The target is the ribbon-helix-helix protein RHH domain-containing protein from Pseudomonadota.

Target sequence: MENRTARLTLLIDPAKKQIFEEICALHDLTPSQVVRQMIRDYVQQHGTPEQHARMPPNARLSTR

Starting antibody Fv, numbered sequentially along each chain: VH: EVQLQQSGAELVKPGASVKLSCKASGYTFTKSAMHWVKQRPGRGLEWIGRIHPKEVVIKYNEKFKSKATLTVDKPSSTAYMQLSSLTSEDSAVYYCARSVTGDIIKLDYWGQGTTLTVSS VL: QAVVTQESALTTSPGETVTLTCRSSTGAVGDTYEVNWVQEKPDHLFTGLIGGASVRIPGVPARFSGSLIGNKAALTITGAQTEDEAIYFCALNGVFDTVFGGGTKLTVL

Structure prediction before any mutation:
Amino acid sequence: MENRTARLTLLIDPAKKQIFEEICALHDLTPSQVVRQMIRDYVQQHGTPEQHARMPPNARLSTR
Amino acid sequence: EVQLQQSGAELVKPGASVKLSCKASGYTFTKSAMHWVKQRPGRGLEWIGRIHPKEVVIKYNEKFKSKATLTVDKPSSTAYMQLSSLTSEDSAVYYCARSVTGDIIKLDYWGQGTTLTVSS
Amino acid sequence: QAVVTQESALTTSPGETVTLTCRSSTGAVGDTYEVNWVQEKPDHLFTGLIGGASVRIPGVPARFSGSLIGNKAALTITGAQTEDEAIYFCALNGVFDTVFGGGTKLTVL
Repeated sequence: MENRTARLTLLIDPAKKQIFEEICALHDLTPSQVVRQMIRDYVQQHGTPEQHARMPPNARLSTR
Repeated sequence: EVQLQQSGAELVKPGASVKLSCKASGYTFTKSAMHWVKQRPGRGLEWIGRIHPKEVVIKYNEKFKSKATLTVDKPSSTAYMQLSSLTSEDSAVYYCARSVTGDIIKLDYWGQGTTLTVSS
Repeated sequence: QAVVTQESALTTSPGETVTLTCRSSTGAVGDTYEVNWVQEKPDHLFTGLIGGASVRIPGVPARFSGSLIGNKAALTITGAQTEDEAIYFCALNGVFDTVFGGGTKLTVL
């Protein structure tokens, strides 16, 4: 079962939101795809071994 | 009506290059990405790459990075794919397909395909 | 590169409900990919059916629906018709790549 049932909500500056959405569209990606990748990268970079062990398997990470 | 009109069939010799075209109509060309796809019998579909015409943002499948070059001509609303150093493995039907991106991605309209035959 | 797996062939009958699936070797399809379903009819006629895993593209008959089930994407045809005989591809659009499945040949007898 796909587990995208939780919501993370934030308020951001409207101009920054629009710029982010425009960049996503230029790369043929949805804002949600990009944010999910940022979360995966953050968890990989900053998570503990125990937290990594609890993550779903084999998410690909951004290079750099 | 959105239409993607592709150039006609090509018969070429190994080692040559070919440039395939995809003329878009019925929408604002610079607002949507264009994908290129290869189809060989029994091999399904292979993604070659995409180009977004607004800022000419390009992404290639690594397999095709040295084979394909994607360009656009904004005034004519036409996307191009050049294939170089042709071999018999490049014989296929090639498609362009439009991608509309927002909260979701819709890969909605496809060209009719261009048949490329590479024959010695 | 991810490998995307679909049933090679399925057979159904007019009026039956049939479900096609799409799986990625790299994990849950809905986690990393925006899912599209595309129909190929004879003479290389490709038409988009579903975007965003579940959203029908305008003009697509209501009998076509898409969903995410577990780690897979699914295309369901509720009340299949003879004209639905075609090859169906899933297209997975991700941050690193776009990958197509091998296609499912649907026969309606």

All structures and binding effects described here come from computational prediction, not laboratory measurement.

Q: The first design has arginine in place of heavy-chain His52, which touches target Leu26, and glutamate in place of light-chain Asp31, which salt-bridges target Arg40. Briefly: what happens to binding?

A: The pair is predicted to impair it, so the starting antibody remains the incumbent, the best design so far. No reliable complex emerges. Either longer side chain may fit poorly.

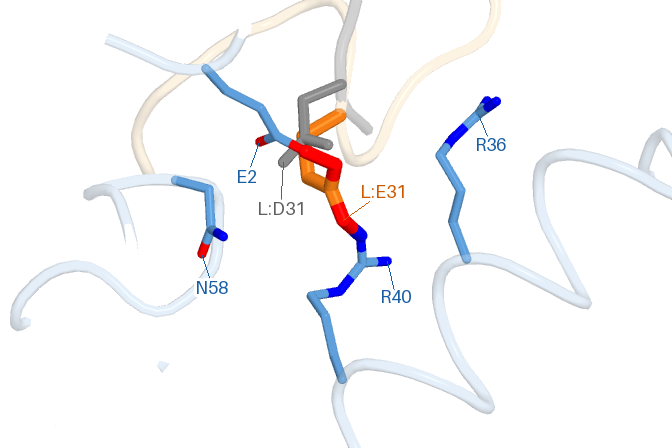
Glutamate in place of light-chain Asp31, with the old side chain gray, the new one orange, and target Glu2, Arg36, Arg40 and Asn58 blue. Each close-up shows one of several predicted models, with close polar atoms joined by dashes; the description keeps to bonds found in a majority of the models.

Q: Lysines go in place of light-chain Gly30, whose backbone hydrogen-bonds to target Arg4, and light-chain Val95, which rests against target Leu29 and Gln37. Comment on whether this favours or disfavours binding.

A: It disfavours predicted binding and leaves the pose uncertain. Positive charge may suit neither the arginine nor the nonpolar leucine.

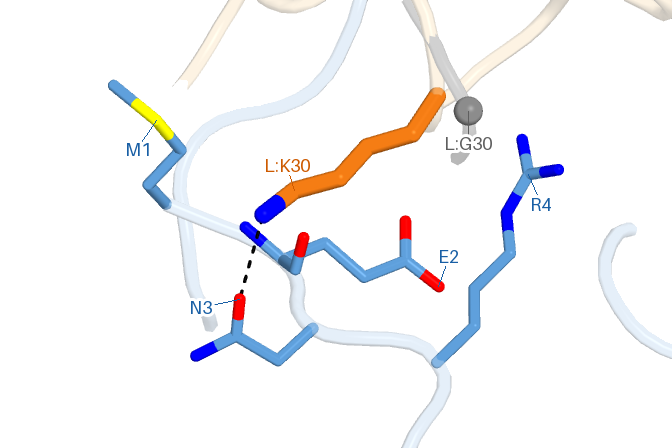
Lysine in place of light-chain Gly30, with target Met1 through Arg4.

Q: A design has tyrosine in place of heavy-chain His35 and glutamate in place of heavy-chain Thr101. Both originals hydrogen-bond to target Asp28. Does this improve binding, or is it a liability?

A: Neither; it is predicted to be about neutral, and the incumbent stays. Tyrosine keeps the hydrogen bond, while glutamate finds no lasting partner. A new salt bridge from heavy-chain Lys106 to target Asp28 may offset the loss.

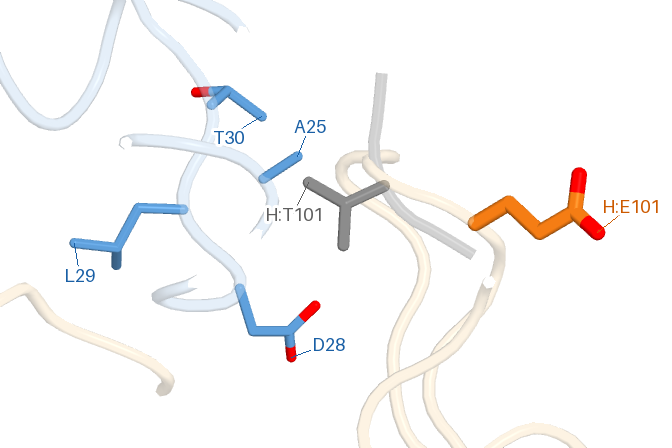
Glutamate in place of heavy-chain Thr101, with target Ala25, Asp28, Leu29 and Thr30.

Q: Valine goes in place of light-chain Thr32, which grazes target Gln33 and Arg40, and arginine in place of light-chain Asn93, which hydrogen-bonds to the backbone of target Asp28. Briefly: the effect on binding?

A: Predicted binding improves, and this becomes the incumbent. Arginine forms a salt bridge with target Asp28, while valine makes only glancing contact. Charge pairing plausibly helps, though neither mutation is tested alone.

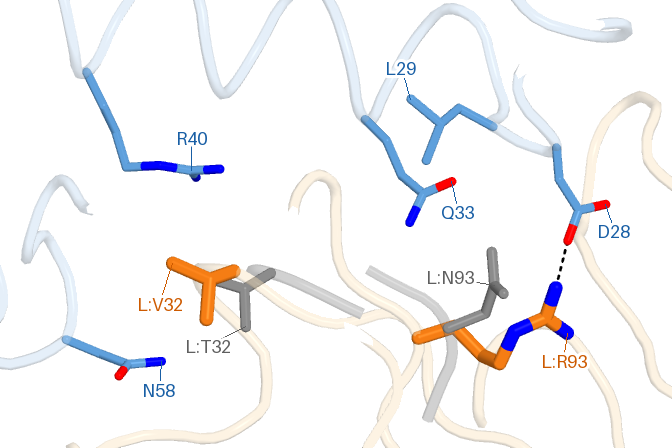
Arginine in place of light-chain Asn93 and valine in place of light-chain Thr32, with target Asp28, Gln33 and Arg40.

Q: Methionine goes in place of heavy-chain His52 and tryptophan in place of heavy-chain Glu55. Both originals lie against target Leu26. Does this favour or disfavour binding?

A: It disfavours binding in the model. Both replacements still touch the leucine, but heavy-chain Val57 no longer does. Extra hydrophobic bulk may crowd this patch.

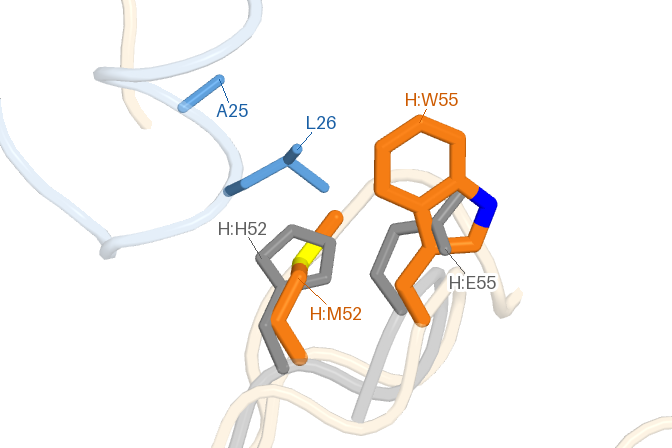
Methionine in place of heavy-chain His52 and tryptophan in place of heavy-chain Glu55, with target Ala25 and Leu26.

Q: Asparagine goes in place of light-chain Thr26, which hydrogen-bonds to target Asn58, and threonine in place of light-chain Val32, which skims target Arg40 and Asn58. Is this an improvement or a liability?

A: Neither; computed binding is about the same, and the incumbent stays. Asparagine meets target Ala59 and threonine remains loosely engaged, suggesting an even trade of peripheral contacts.

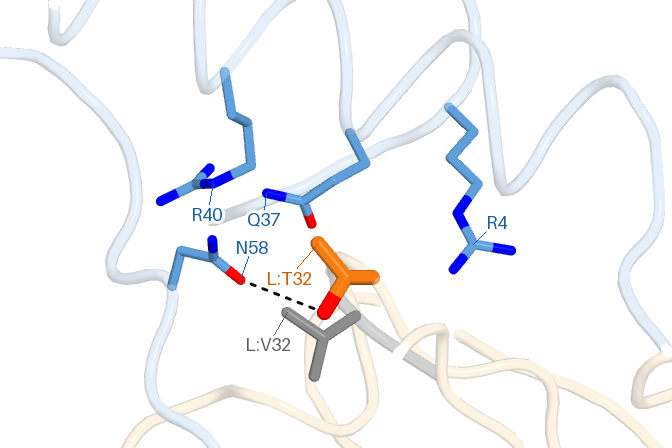
Threonine in place of light-chain Val32, with target Arg4, Gln37, Arg40 and Asn58.

Q: A design has valine in place of heavy-chain Ala33, which touches target Asp28, and glutamate in place of light-chain Arg93, which salt-bridges that aspartate. Briefly: how does binding respond?

A: Predicted binding is severely impaired, with no dependable pose. The charge reversal probably sets two repelling carboxylates together, and valine may add crowding.

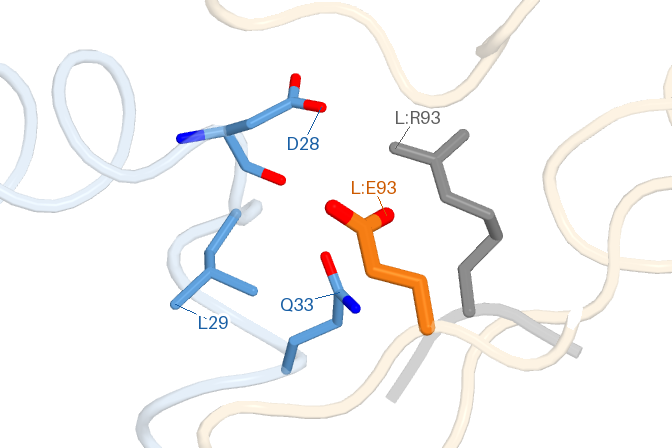
Glutamate in place of light-chain Arg93, with target Asp28, Leu29 and Gln33.

Q: Glycine goes in place of light-chain Glu34, which salt-bridges target Arg4 and Arg36, and glutamate in place of light-chain Arg93, the partner of target Asp28. Comment on whether binding is favoured.

A: It is strongly disfavoured in the prediction, and the new contacts are uncertain. The mutation shared with the previous design again suggests repulsion from target Asp28; glycine's contribution cannot be separated.

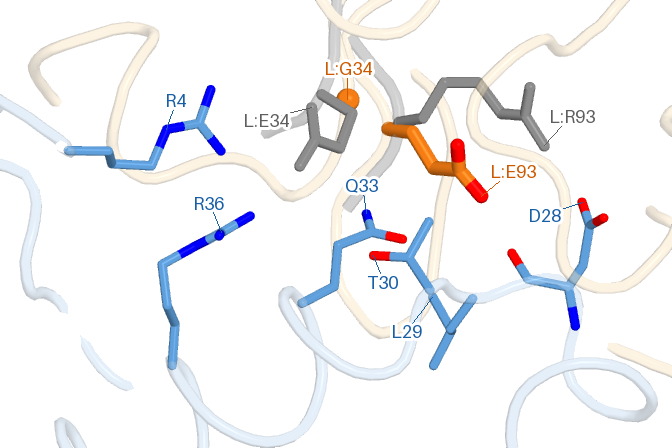
Glycine in place of light-chain Glu34 and glutamate in place of light-chain Arg93, overlaid on the incumbent's pose with target Arg4, Asp28 and Arg36.

Q: Alanine goes in place of light-chain Gly30, whose backbone bonds to target Arg4, and serine in place of light-chain Arg93, which pairs with target Asp28. Does this improve binding, or is it a liability?

A: It's a predicted liability, with no convincing bound arrangement. Serine cannot supply the salt bridge, and the loop may need glycine's backbone freedom.

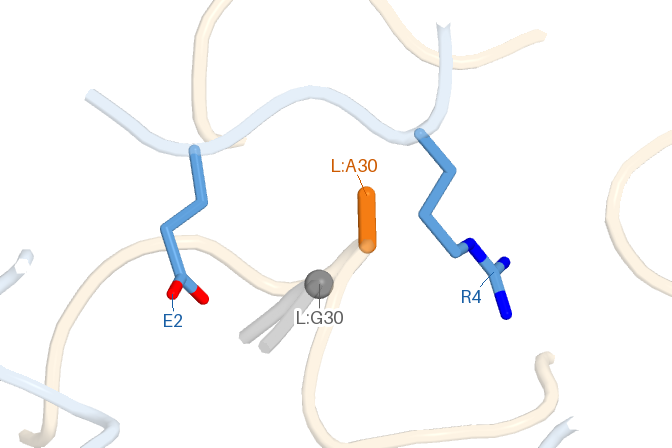
Alanine in place of light-chain Gly30, with target Glu2 and Arg4.

Q: Glutamate goes in place of heavy-chain Ser99, which hydrogen-bonds to target Asp28, and serine in place of light-chain Glu34, which pairs with target Arg4 and Arg36. Briefly: what becomes of binding?

A: It is expected to suffer greatly, and the complex is unresolved. Swapping a hydrogen-bond donor for an acid beside the aspartate is one likely cause.

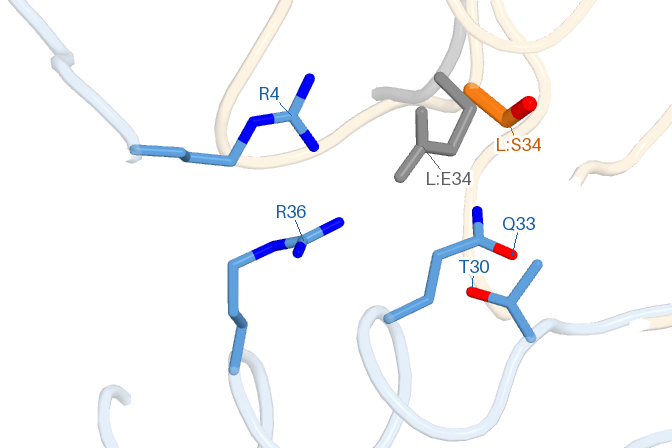
Serine in place of light-chain Glu34, overlaid on the incumbent's pose with target Arg4, Thr30, Gln33 and Arg36.

Q: Aspartate goes in place of heavy-chain Ser99, which bonds to target Asp28, and tyrosine in place of light-chain Asp31, which salt-bridges target Arg40. Does this favour or disfavour binding?

A: It strongly disfavours modelled binding. Without a trustworthy pose the cause is conjecture, but the pair could introduce repulsion at one site while removing attraction at another.

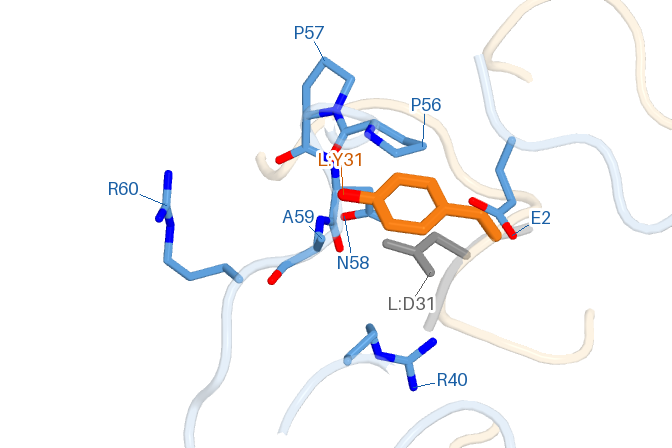
Tyrosine in place of light-chain Asp31, overlaid on the incumbent's pose with target Glu2, Arg40 and Asn58.

Q: Phenylalanine goes in place of light-chain Val29, which brushes target Asn58, and glutamine in place of light-chain Glu34, the partner of target Arg4 and Arg36. Is this an improvement or a liability?

A: It's a large predicted liability, and no clear pose explains it. The bulky ring might distort its loop, but either mutation could contribute.

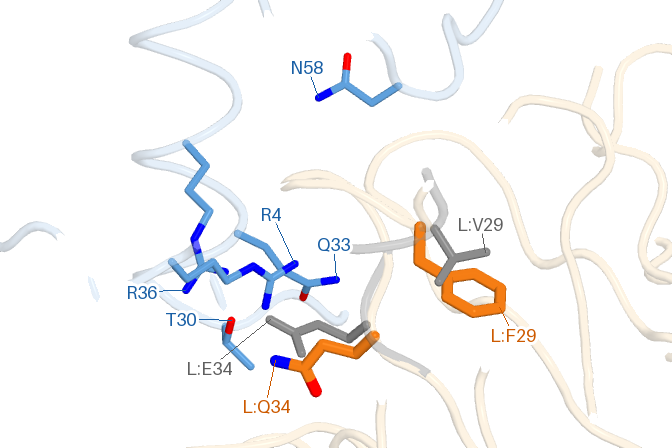
Glutamine in place of light-chain Glu34 and phenylalanine in place of light-chain Val29, with target Arg4, Arg36 and Asn58.

Q: Glutamine goes in place of light-chain Glu34, which bridges those same arginines, and tyrosine in place of light-chain Phe96, which lies against target Gln37. Briefly: the effect on binding?

A: Predicted binding improves, and both mutations enter the incumbent. Glutamine gives up the salt bridges and touches target Thr30. Tyrosine keeps the ring contact and adds a hydrogen bond to target Asp41, plausibly a useful one. Since glutamine is tolerated here, suspicion in the previous design shifts toward light-chain Phe29.

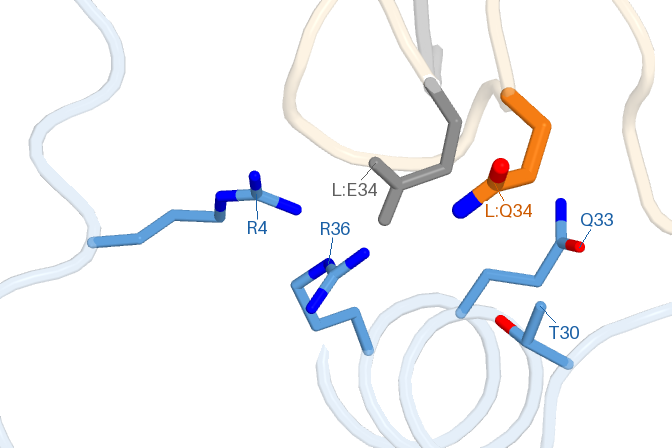
Glutamine in place of light-chain Glu34, with target Arg4, Thr30, Gln33 and Arg36.

Q: Isoleucine goes in place of heavy-chain Arg50, which hydrogen-bonds to the backbone of target His27, and glutamate in place of light-chain Gly30, which bonds to target Arg4. Comment on whether binding is favoured.

A: It is heavily disfavoured in the model. Isoleucine touches target Asp28, glutamate has no stable contact, and both hydrogen bonds vanish. Losing positive charge near the aspartate may also hurt.

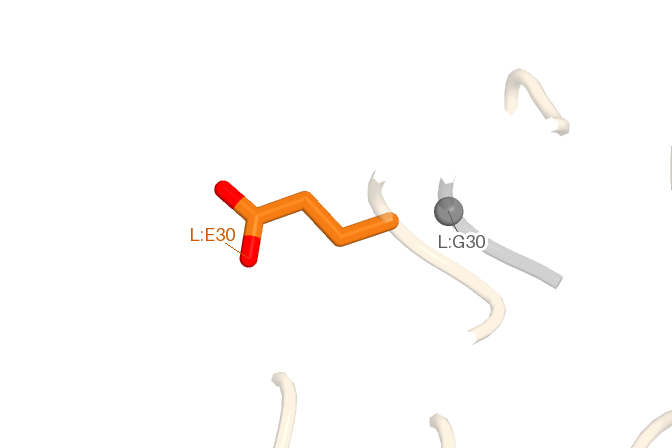
Glutamate in place of light-chain Gly30, with no target residue near enough to draw.

Q: Alanine goes in place of light-chain Thr26, which grazes target Arg40 and Asn58, and tyrosine in place of light-chain Val32, which now contacts target Gln33 and Gln37. Does this improve binding, or is it a liability?

A: It's a major predicted liability. Alanine gains a backbone hydrogen bond to target Ala59, and tyrosine spreads across target Gln37, Arg40, Ala59 and Arg60. Light-chain Gln34 and Val95 lose some packing, but the contacts do not readily explain so large a drop.

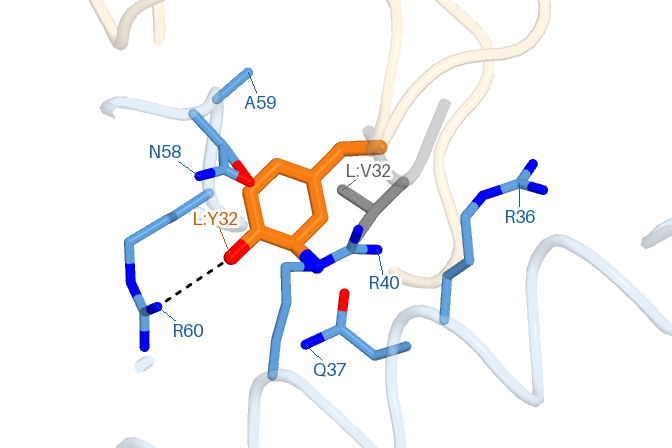
Tyrosine in place of light-chain Val32, with target Gln37, Arg40, Ala59 and Arg60.

Q: Phenylalanine goes in place of heavy-chain Lys54, which touches target Leu26, and tryptophan in place of heavy-chain Ser99, which hydrogen-bonds to target Asp28. Briefly: how does binding fare?

A: Computed binding falls sharply, and the antibody cannot be placed reliably. Tryptophan probably overfills a site suited to a small hydroxyl side chain.

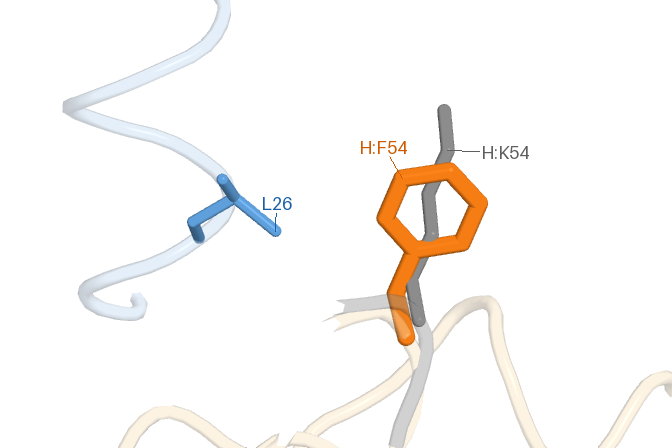
Phenylalanine in place of heavy-chain Lys54, with target Leu26.

Q: Asparagine goes in place of heavy-chain Gly102, which skims target Thr30, and phenylalanine in place of light-chain Tyr96, which hydrogen-bonds to target Asp41. Does this favour or disfavour binding?

A: It strongly disfavours predicted binding. Asparagine remains a marginal contact, while phenylalanine touches target Gln37 but loses Asp41. This suggests the hydroxyl matters, although replacing glycine could also strain the heavy-chain loop.

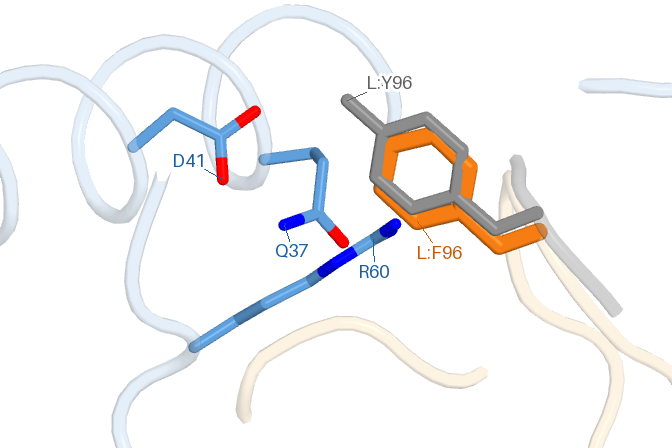
Phenylalanine in place of light-chain Tyr96, with target Gln37, Asp41 and Arg60.

Q: Arginine goes in place of heavy-chain Ile105, which rests on target Leu29 and Thr30, and asparagine in place of light-chain Arg93, which salt-bridges target Asp28. Is this an improvement or a liability?

A: It improves predicted binding and becomes the incumbent. The new arginine salt-bridges target Asp28, while asparagine again hydrogen-bonds to that residue's backbone. Engaging the aspartate in both ways may explain the gain.

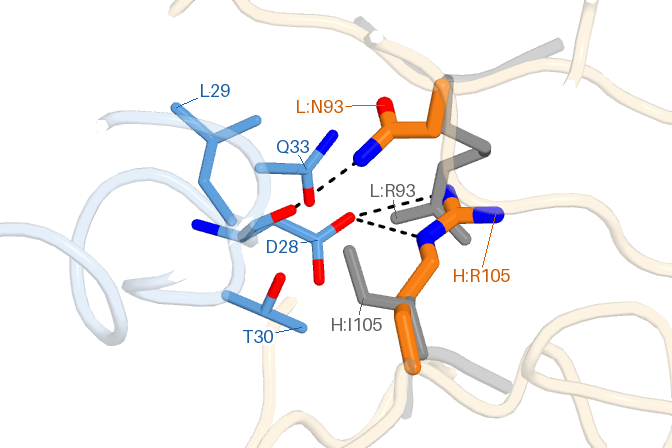
Arginine in place of heavy-chain Ile105 and asparagine in place of light-chain Arg93, with target Asp28, Leu29, Thr30 and Gln33.

This design is the best overall: VH: EVQLQQSGAELVKPGASVKLSCKASGYTFTKSAMHWVKQRPGRGLEWIGRIHPKEVVIKYNEKFKSKATLTVDKPSSTAYMQLSSLTSEDSAVYYCARSVTGDIRKLDYWGQGTTLTVSS VL: QAVVTQESALTTSPGETVTLTCRSSTGAVGDVYQVNWVQEKPDHLFTGLIGGASVRIPGVPARFSGSLIGNKAALTITGAQTEDEAIYFCALNGVYDTVFGGGTKLTVL

It differs from the start by heavy-chain Arg105 and light-chain Val32, Gln34 and Tyr96. Its predicted binding is far better, with moderate confidence in the modelled interface.

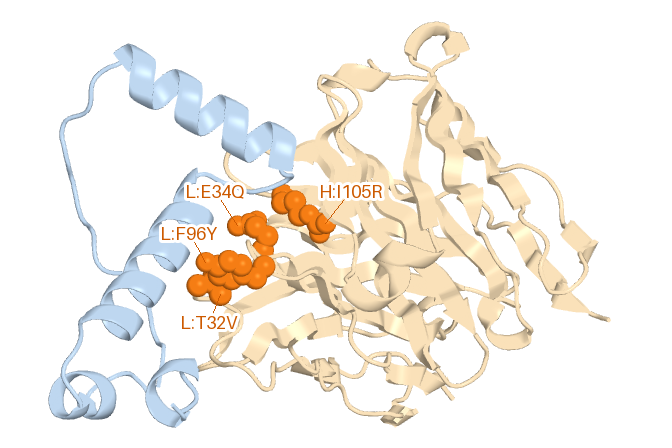
The whole final complex, with the target pale blue, the antibody pale orange and the mutated side chains as orange spheres.

The predictions favour surrounding target Asp28 with hydrogen-bond donors and positive charge: heavy-chain His35, Arg50, a small Ser99 and Arg105, plus light-chain Asn93 for its backbone. Along the neighbouring target helix, they favour an acid at light-chain 31 for Arg40, compact valines at light-chain 32 and 95 against Gln37, and tyrosine at light-chain 96 for Asp41. Neutral light-chain Gln34 suits target Thr30 and Gln33, while heavy-chain His52, Lys54, Glu55 and Val57 cover target Leu26 with no sign of needing more hydrophobic bulk.

Because the mutations come in pairs, individual preferences remain inferences. The predictions argue against acids at heavy-chain 99 or light-chain 93, large rings at heavy-chain 99 or light-chain 29 and 32, and replacing light-chain Gly30.